# A minibinder against a bacterial NUDIX hydrolase

A phenylalanine at the end of a helix marked the site on the target, a bacterial NUDIX hydrolase, and several side chains of a 75-residue minibinder gathered around it. All structures and outcomes described here were predicted by computation, and none was measured.

Target sequence: MSTAAADYRFCPRCGGKLSPRVLKEGEPFRLVCGACGFIFYLDPKVAACTICMLDGGIVLARRGIEPEIGKWVFPGGFVDRGESVTSAAVRETQEEVNLRVSLLGILDAYSFPGSDIVVIVYAADVVSGTLKACDECQEVRAFAPEALPWDELAFPSTRAALRDYLRRFFPRVRIPR

Starting binder: DSNYSVNRMIEKIRKLKKEGAKISLSAQPVSFTLQGKELPVVAVSLEYTRPDGKNEKGYYPFSNEKKYKRVKKEM

The predicted pose of the binder on its target:
Amino acid sequence: MSTAAADYRFCPRCGGKLSPRVLKEGEPFRLVCGACGFIFYLDPKVAACTICMLDGGIVLARRGIEPEIGKWVFPGGFVDRGESVTSAAVRETQEEVNLRVSLLGILDAYSFPGSDIVVIVYAADVVSGTLKACDECQEVRAFAPEALPWDELAFPSTRAALRDYLRRFFPRVRIPR
Amino acid sequence: DSNYSVNRMIEKIRKLKKEGAKISLSAQPVSFTLQGKELPVVAVSLEYTRPDGKNEKGYYPFSNEKKYKRVKKEM
Repeated sequence: MSTAAADYRFCPRCGGKLSPRVLKEGEPFRLVCGACGFIFYLDPKVAACTICMLDGGIVLARRGIEPEIGKWVFPGGFVDRGESVTSAAVRETQEEVNLRVSLLGILDAYSFPGSDIVVIVYAADVVSGTLKACDECQEVRAFAPEALPWDELAFPSTRAALRDYLRRFFPRVRIPR
Repeated sequence: DSNYSVNRMIEKIRKLKKEGAKISLSAQPVSFTLQGKELPVVAVSLEYTRPDGKNEKGYYPFSNEKKYKRVKKEM
């Protein structure tokens, strides 16, 4: 899952060759098109996600695609260009688990060294719908907080956000180490 | 501002009472920020023991105290 500078050889504007260049002293190399001068920045991707409860359980989806096939994650996905993070969180929840949600507030932003992804997680309340897995998910389920599948969570951000959610909302629930 | 979660919790409480379950309710306020606004939320826990002795818990965060009060009336 590394999106290294070497993976990008050609300019998306004109098709010319991209080459690394130092544009400002003390900064990392940037990919610059030798033909048109376009500077291709390698930005992190932003994912927007929700943690919501249905009938007393936390809604998780079991991944059906790489990476981490078969592992559990809360609903979410990449933010489209021009879309707000809050809109993306609501949209992805509808798309992935068939629930319409209203956001209660931001839990935190999760980013880790070496990852290309920033994950923004909202606490949400279910407004309508019934659980239904999207084509990219093997199943969806509401888990009692005491029965969360900690050993089968897809990402470090999934684990970190669930810990923060429980500490804030339900501090008496024990969280495994 | 939806009543979906509140209505489902009320339905659960009514069903548990019909089954003869012993029910307890607890709540704690939580504060969140959404787009720069502070939003008070009430996190609600429902604990119940059915006549067969099985003890279970449900967790229902709510957006406001008014919704919590509606659930309390069902107790």

That phenylalanine, target F169, formed a nonpolar patch with M53, L104 and F170, covered by binder V30, F32, V41, A43, Y59 and P61. Binder T33 paired its backbone with target I106, while the binder's first helix lay against target D55 and D125 to G129. Each candidate was compared with the baseline, the best design up to that point.

## F32->L

In terms of predicted binding, F32->L made the binder superior to the starting design, and it was kept. On the second strand, phenylalanine had touched target L104 to L107, A123, R168 and F169. Leucine retained only L104, G105 and F169, but binder S31 gained a backbone hydrogen bond to target R168, and binder P61 reached target L104. The smaller side chain may have let its neighbours settle.

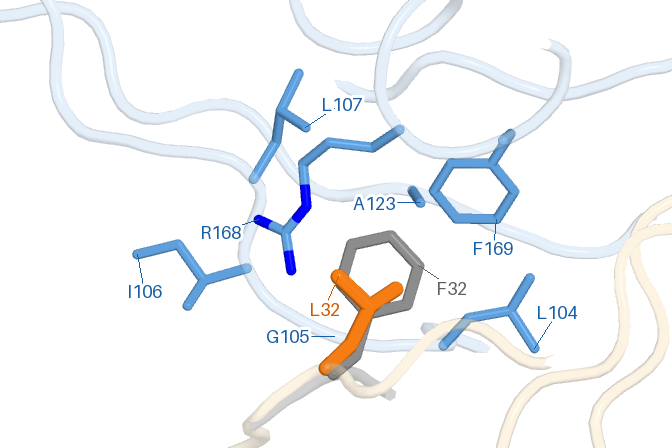
F32->L, with the old side chain gray, the new one orange and target residues, including L104, G105 and F169, blue. Only one of the repeated predictions is pictured each time, with dashes for its possible hydrogen bonds; the text goes by what most predictions agree on, which may be fewer bonds.

## Y4->L and Y59->L

For the Y4->L and Y59->L candidate, predicted affinity fell below the baseline. In the first helix, L4 traded a hydrogen bond to target G129 for a backbone one to V127. On the fifth strand, L59 kept target P145 and F170 but lost M53, V173 and hydrogen bonds to E146 and G56. Either tyrosine's reach and hydroxyl could have been missed.

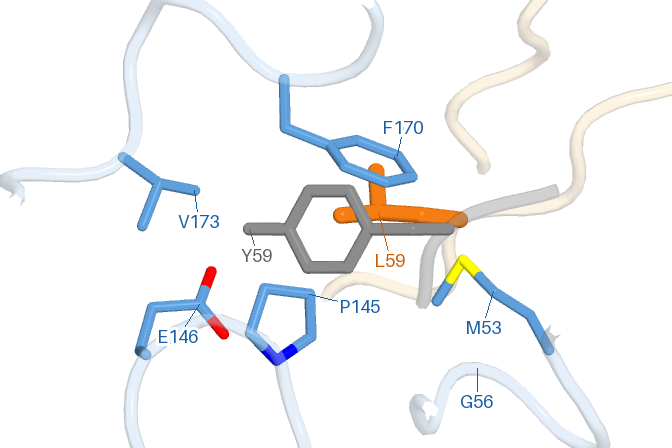
Y59->L beside target M53, P145, E146 and F170.

## L34->F and V44->E

L34->F and V44->E came next, and computed affinity worsened greatly. On the second strand, F34 kept target L103 and G105 but lost Y122, and neighbouring binder Q35 left target T86. Position 44 only grazed target F170 before and after. An ill-fitting ring or a poorer strand former at 44 might have been responsible.

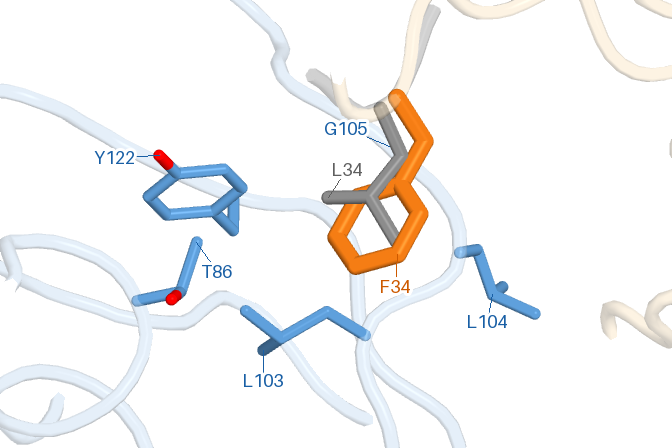
L34->F among target T86, L103, G105 and Y122.

## V30->Y

V30->Y made the binder inferior to the baseline in modelled binding. This loop residue kept target F169 and added packing and a hydrogen bond with R168. However, binder Q28 lost target R168 and P171, and binder P61 lost target F169, suggesting that the ring displaced its neighbours.

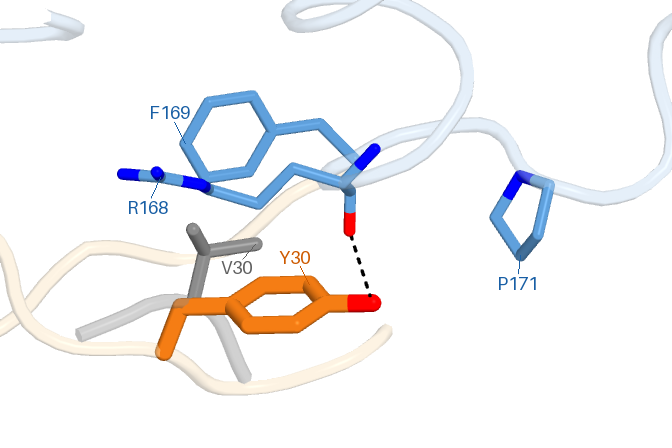
V30->Y near target R168, F169 and P171.

## S31->P and L39->K

With S31->P and L39->K, predicted affinity rose, and both mutations entered the baseline. On the third strand, lysine rested against target L104, which leucine had scarcely reached. In the loop, P31 lost serine's backbone hydrogen bond to target R168, although binder V30 regained contact there. Lysine's long aliphatic stem or a stiffer loop may have helped.

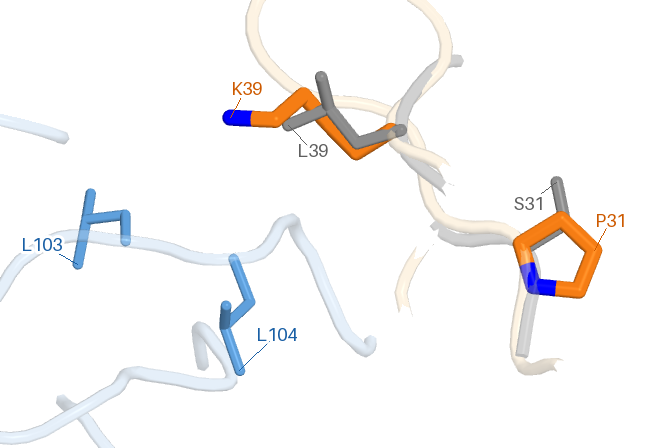
L39->K and S31->P with target L103 and L104.

## Y59->H and Y60->Q

Y59->H and Y60->Q followed. Expected affinity was about maintained, and the baseline stood. Histidine preserved target P145, F170 and the hydrogen bond to E146, while losing M53 and V173. Next door, Q60 exchanged packing against target D55 for hydrogen bonds to the backbone of M53 and G56, perhaps offsetting the smaller ring at 59.

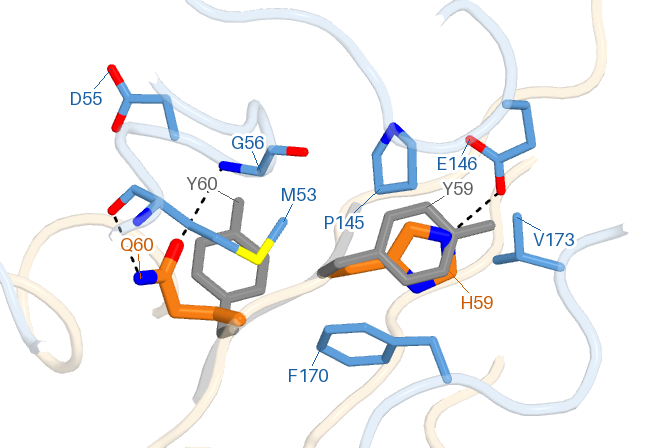
Y59->H and Y60->Q beside target M53, D55, G56, E146 and F170.

## P31->S and F62->M

In predicted binding, P31->S with F62->M left the binder on par with the baseline, and neither was kept. Serine restored the backbone hydrogen bond to target R168, while M62 lost a marginal contact with target L104. The tie hinted that K39 had mattered more than P31 earlier, though the second mutation left this uncertain.

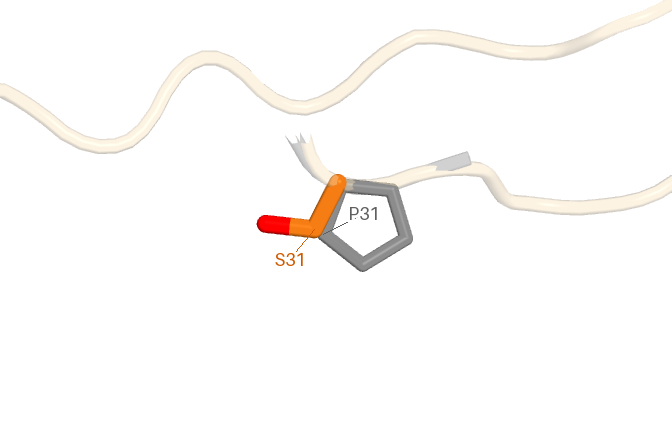
P31->S, with no target residue close enough to draw.

## N55->K

For the N55->K candidate, computed affinity stayed about level, leaving the baseline unchanged. Neither side chain made lasting contact with the target from this fifth-strand position, which probably explained the indifference to added charge.

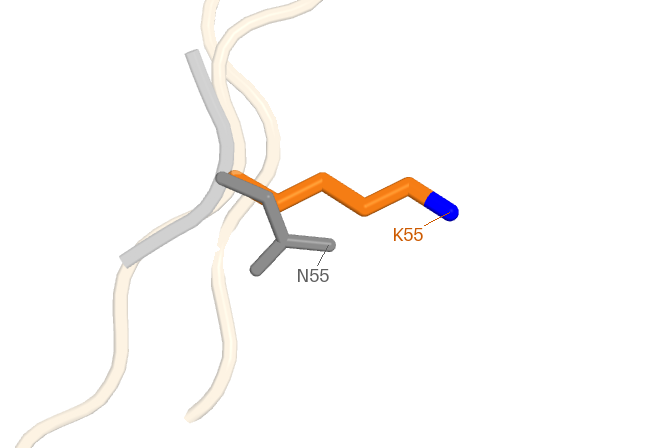
Binder N55->K, with no target residue near enough to show.

## R8->Y and V41->F

Next came R8->Y and V41->F, and predicted affinity worsened sharply. In the first helix, tyrosine still touched target D55 but could not replace arginine's salt bridge, and binder Y4 and S5 lost hydrogen bonds to the target backbone. Loop residue 41 kept target L104 but lost F169. Lost charge pairing and excess bulk were both plausible causes.

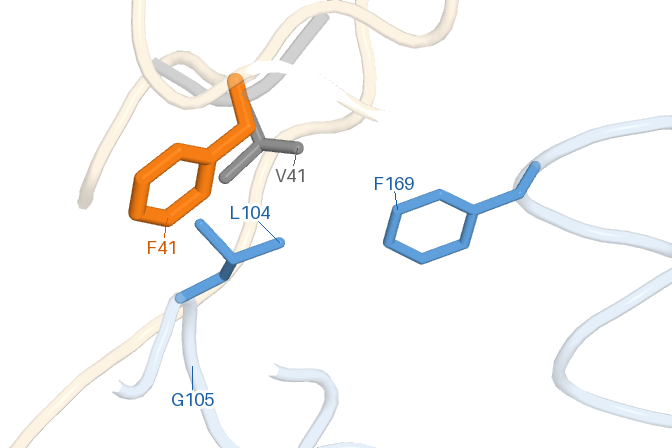
V41->F against target L104, G105 and F169.

## K57->T

K57->T left modelled binding comparable to the baseline and was not retained. On the fifth strand, both side chains merely brushed target E146, so the lysine's charge seemed to contribute little. A new salt bridge between binder E47 and target R172 brought no evident benefit.

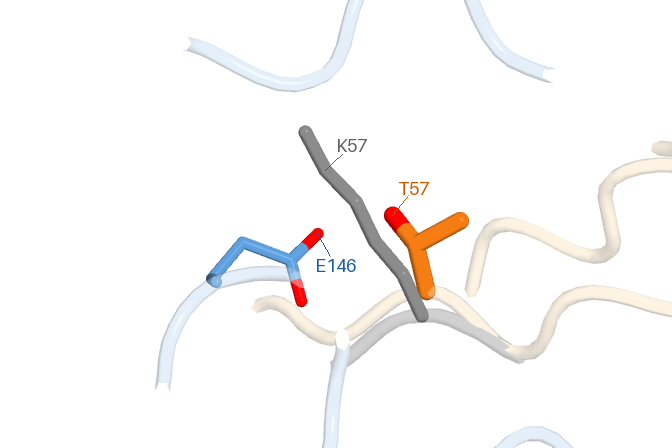
K57->T near target E146.

## R8->H and Y59->N

With R8->H and Y59->N, expected affinity fell far below the baseline. Histidine, shorter than arginine and mostly neutral, touched target D55 without a salt bridge. N59 kept target F170 and hydrogen-bonded to the backbone of F169, but gave up M53, P145, E146 and V173. That new bond apparently could not repay the combined losses.

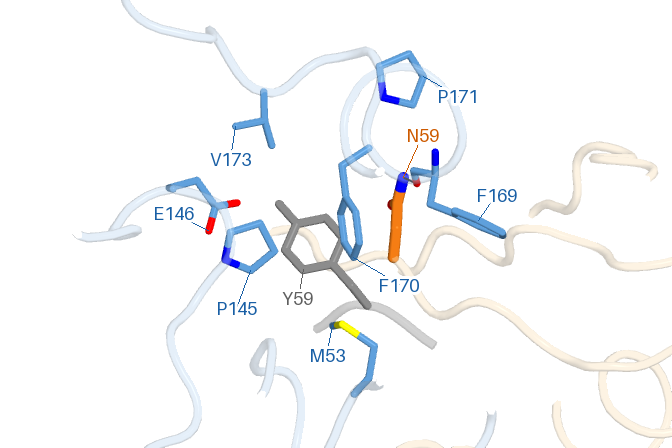
Y59->N among target P145, E146, F169 and F170.

## L32->K and Y59->A

L32->K and Y59->A followed, and computed affinity worsened severely. The complex could not be modelled reliably, so no new contacts could be read. Presumably a charge facing target L104 and F169, removal of the ring from target P145 and F170, or both undermined the nonpolar interface.

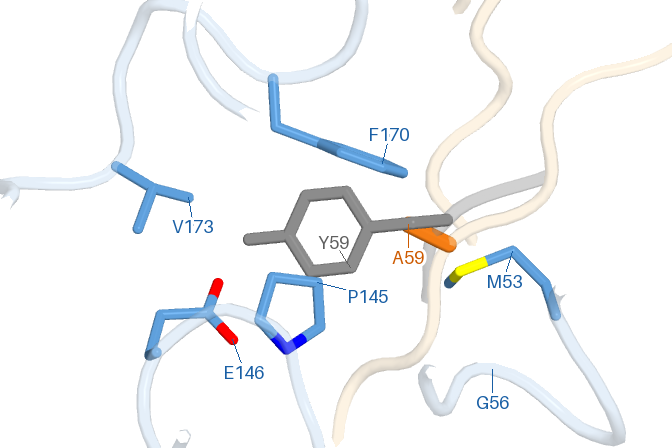
Y59->A with target M53, P145, E146 and F170.

## V41->F and K57->N

In predicted binding, V41->F with K57->N made the binder far inferior to the baseline. F41 again lost target F169, and binder P61 lost target L104, although N57 gained a hydrogen bond to target E146. Since position 57 had tolerated threonine, the bulky ring was the likelier cause.

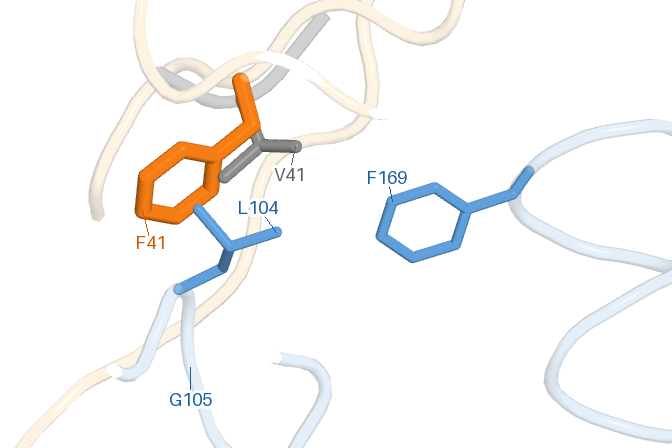
V41->F beside target L104, G105 and F169.

## V44->T and P61->E

For V44->T with P61->E, modelled affinity fell steeply. No dependable binding geometry emerged to explain it. Proline had sat against target M53, L104 and F169, where burying a carboxylate would probably be costly. V44 had hardly met the target, but an effect on the binder's fourth strand could not be excluded.

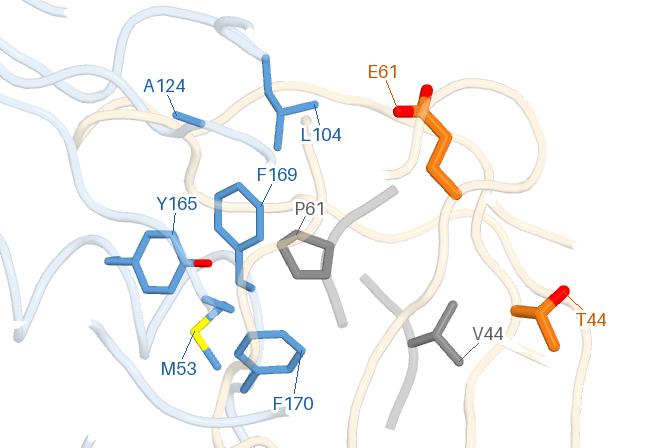
P61->E and V44->T laid onto the earlier design's pose, with target M53, L104, F169 and F170.

## G58->K and P61->V

G58->K and P61->V came next. Predicted affinity improved, and both fifth-strand mutations were carried forward. Valine kept target M53, L104 and F169 and added F170. K58 settled against target G56, with which binder Y59 gained a backbone hydrogen bond. Binder V41 lost target F169, and binder Y59 lost target M53. Fuller packing at 61 may have helped, as may replacing glycine and proline, both poor strand formers.

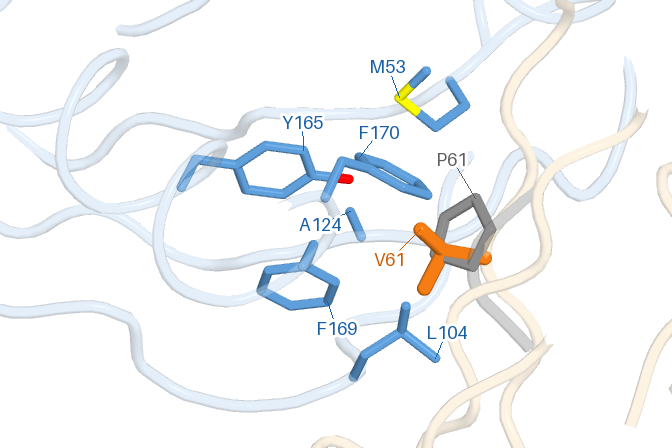
P61->V among target M53, L104, F169 and F170.

## V30->M and V41->F

V30->M with V41->F made the binder far inferior to the new baseline in computed binding. M30 kept target R168 but lost F169, while F41 shifted from target L104 to F169. Binder Q28 lost its hydrogen bonds to the target backbone, echoing V30->Y and suggesting crowding in these loops.

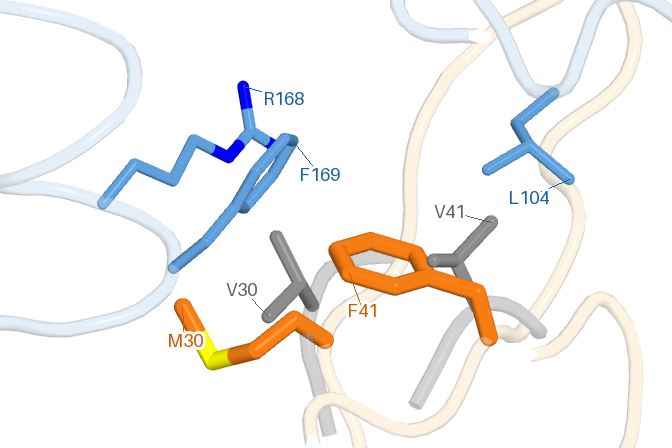
V30->M and V41->F near target L104, R168 and F169.

## S2->A and A43->V

With S2->A and A43->V, predicted affinity fell. Near the binder's N terminus, alanine lost serine's packing and hydrogen bond with target V127. On the fourth strand, V43 still touched target F169 and F170, but binder Q28 lost its hydrogen bonds nearby. The missing hydroxyl or the added bulk could have accounted for the decline.

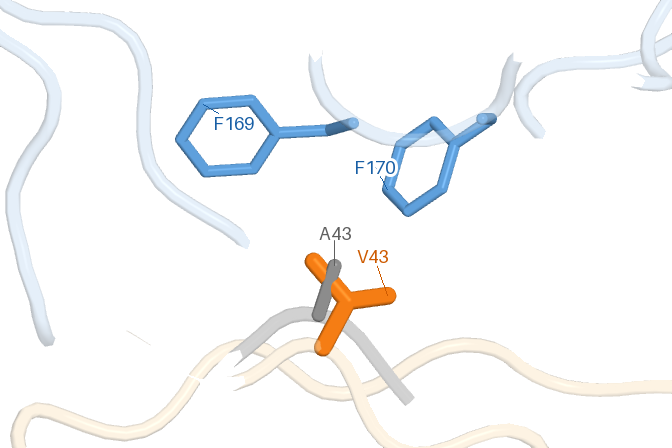
A43->V against target F169 and F170.

## S5->K and L32->F

S5->K and L32->F followed, and expected affinity worsened greatly. In the first helix, K5 replaced hydrogen bonds to target D125 and V126 with a salt bridge and packing, while binder S2 lost target V127. F32 regained target A123 and R168 but lost L104. Phenylalanine had already fared worse than leucine here, so it probably shared responsibility.

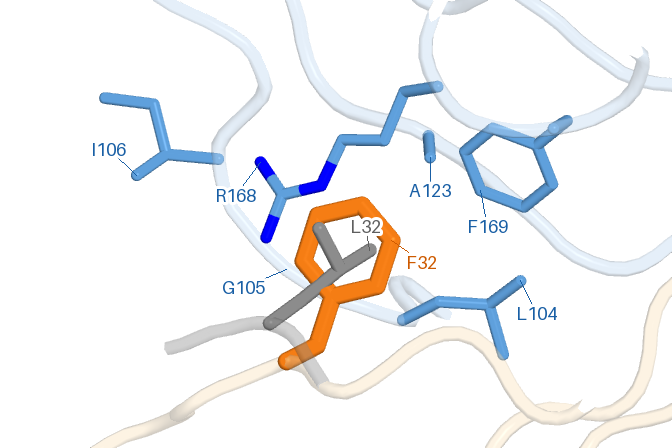
L32->F among target L104, A123, R168 and F169.

## What the target favored

The best design carried S31->P, F32->L, L39->K, G58->K and P61->V, and was predicted to bind far better than the start.

Final binder: DSNYSVNRMIEKIRKLKKEGAKISLSAQPVPLTLQGKEKPVVAVSLEYTRPDGKNEKKYYVFSNEKKYKRVKKEM

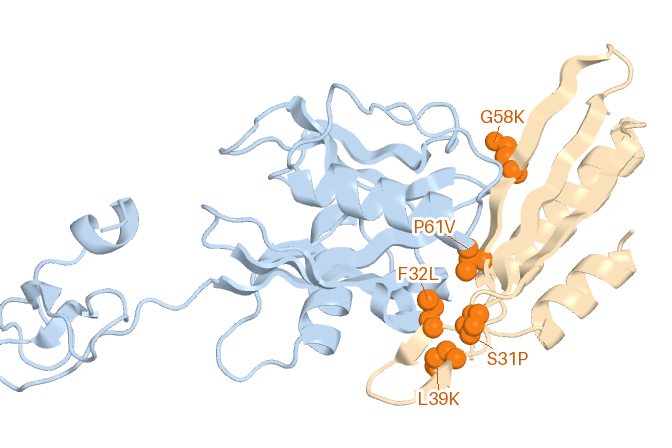
The final complex, with the target pale blue, the binder pale orange and side chains that differ from the start as orange spheres.

The predictions favored compact nonpolar side chains over target M53, L104, F169 and F170: valine at binder positions 30, 41 and 61, leucine at 32 and alanine at 43. Binder L34 extended this surface beside the backbone pairing of T33. Among the gains, only leucine at 32 was isolated by a single mutation.

Around that patch, the favored designs kept arginine at 8 for target D55, and S2, Y4 and S5 for hydrogen bonds along target D125 to G129. Position 59 suited a ring able to hydrogen-bond to target E146, either tyrosine or, alongside Q60, histidine. Binder positions 55 and 57 tolerated the single mutations tried.

The predictions argued against large side chains at 30, 34 and 41, charges at 32 and 61, and loss of the surrounding polar contacts, although most of that evidence came from paired mutations. On this surface, a side chain's extra contacts seemed worth little when its neighbours lost theirs.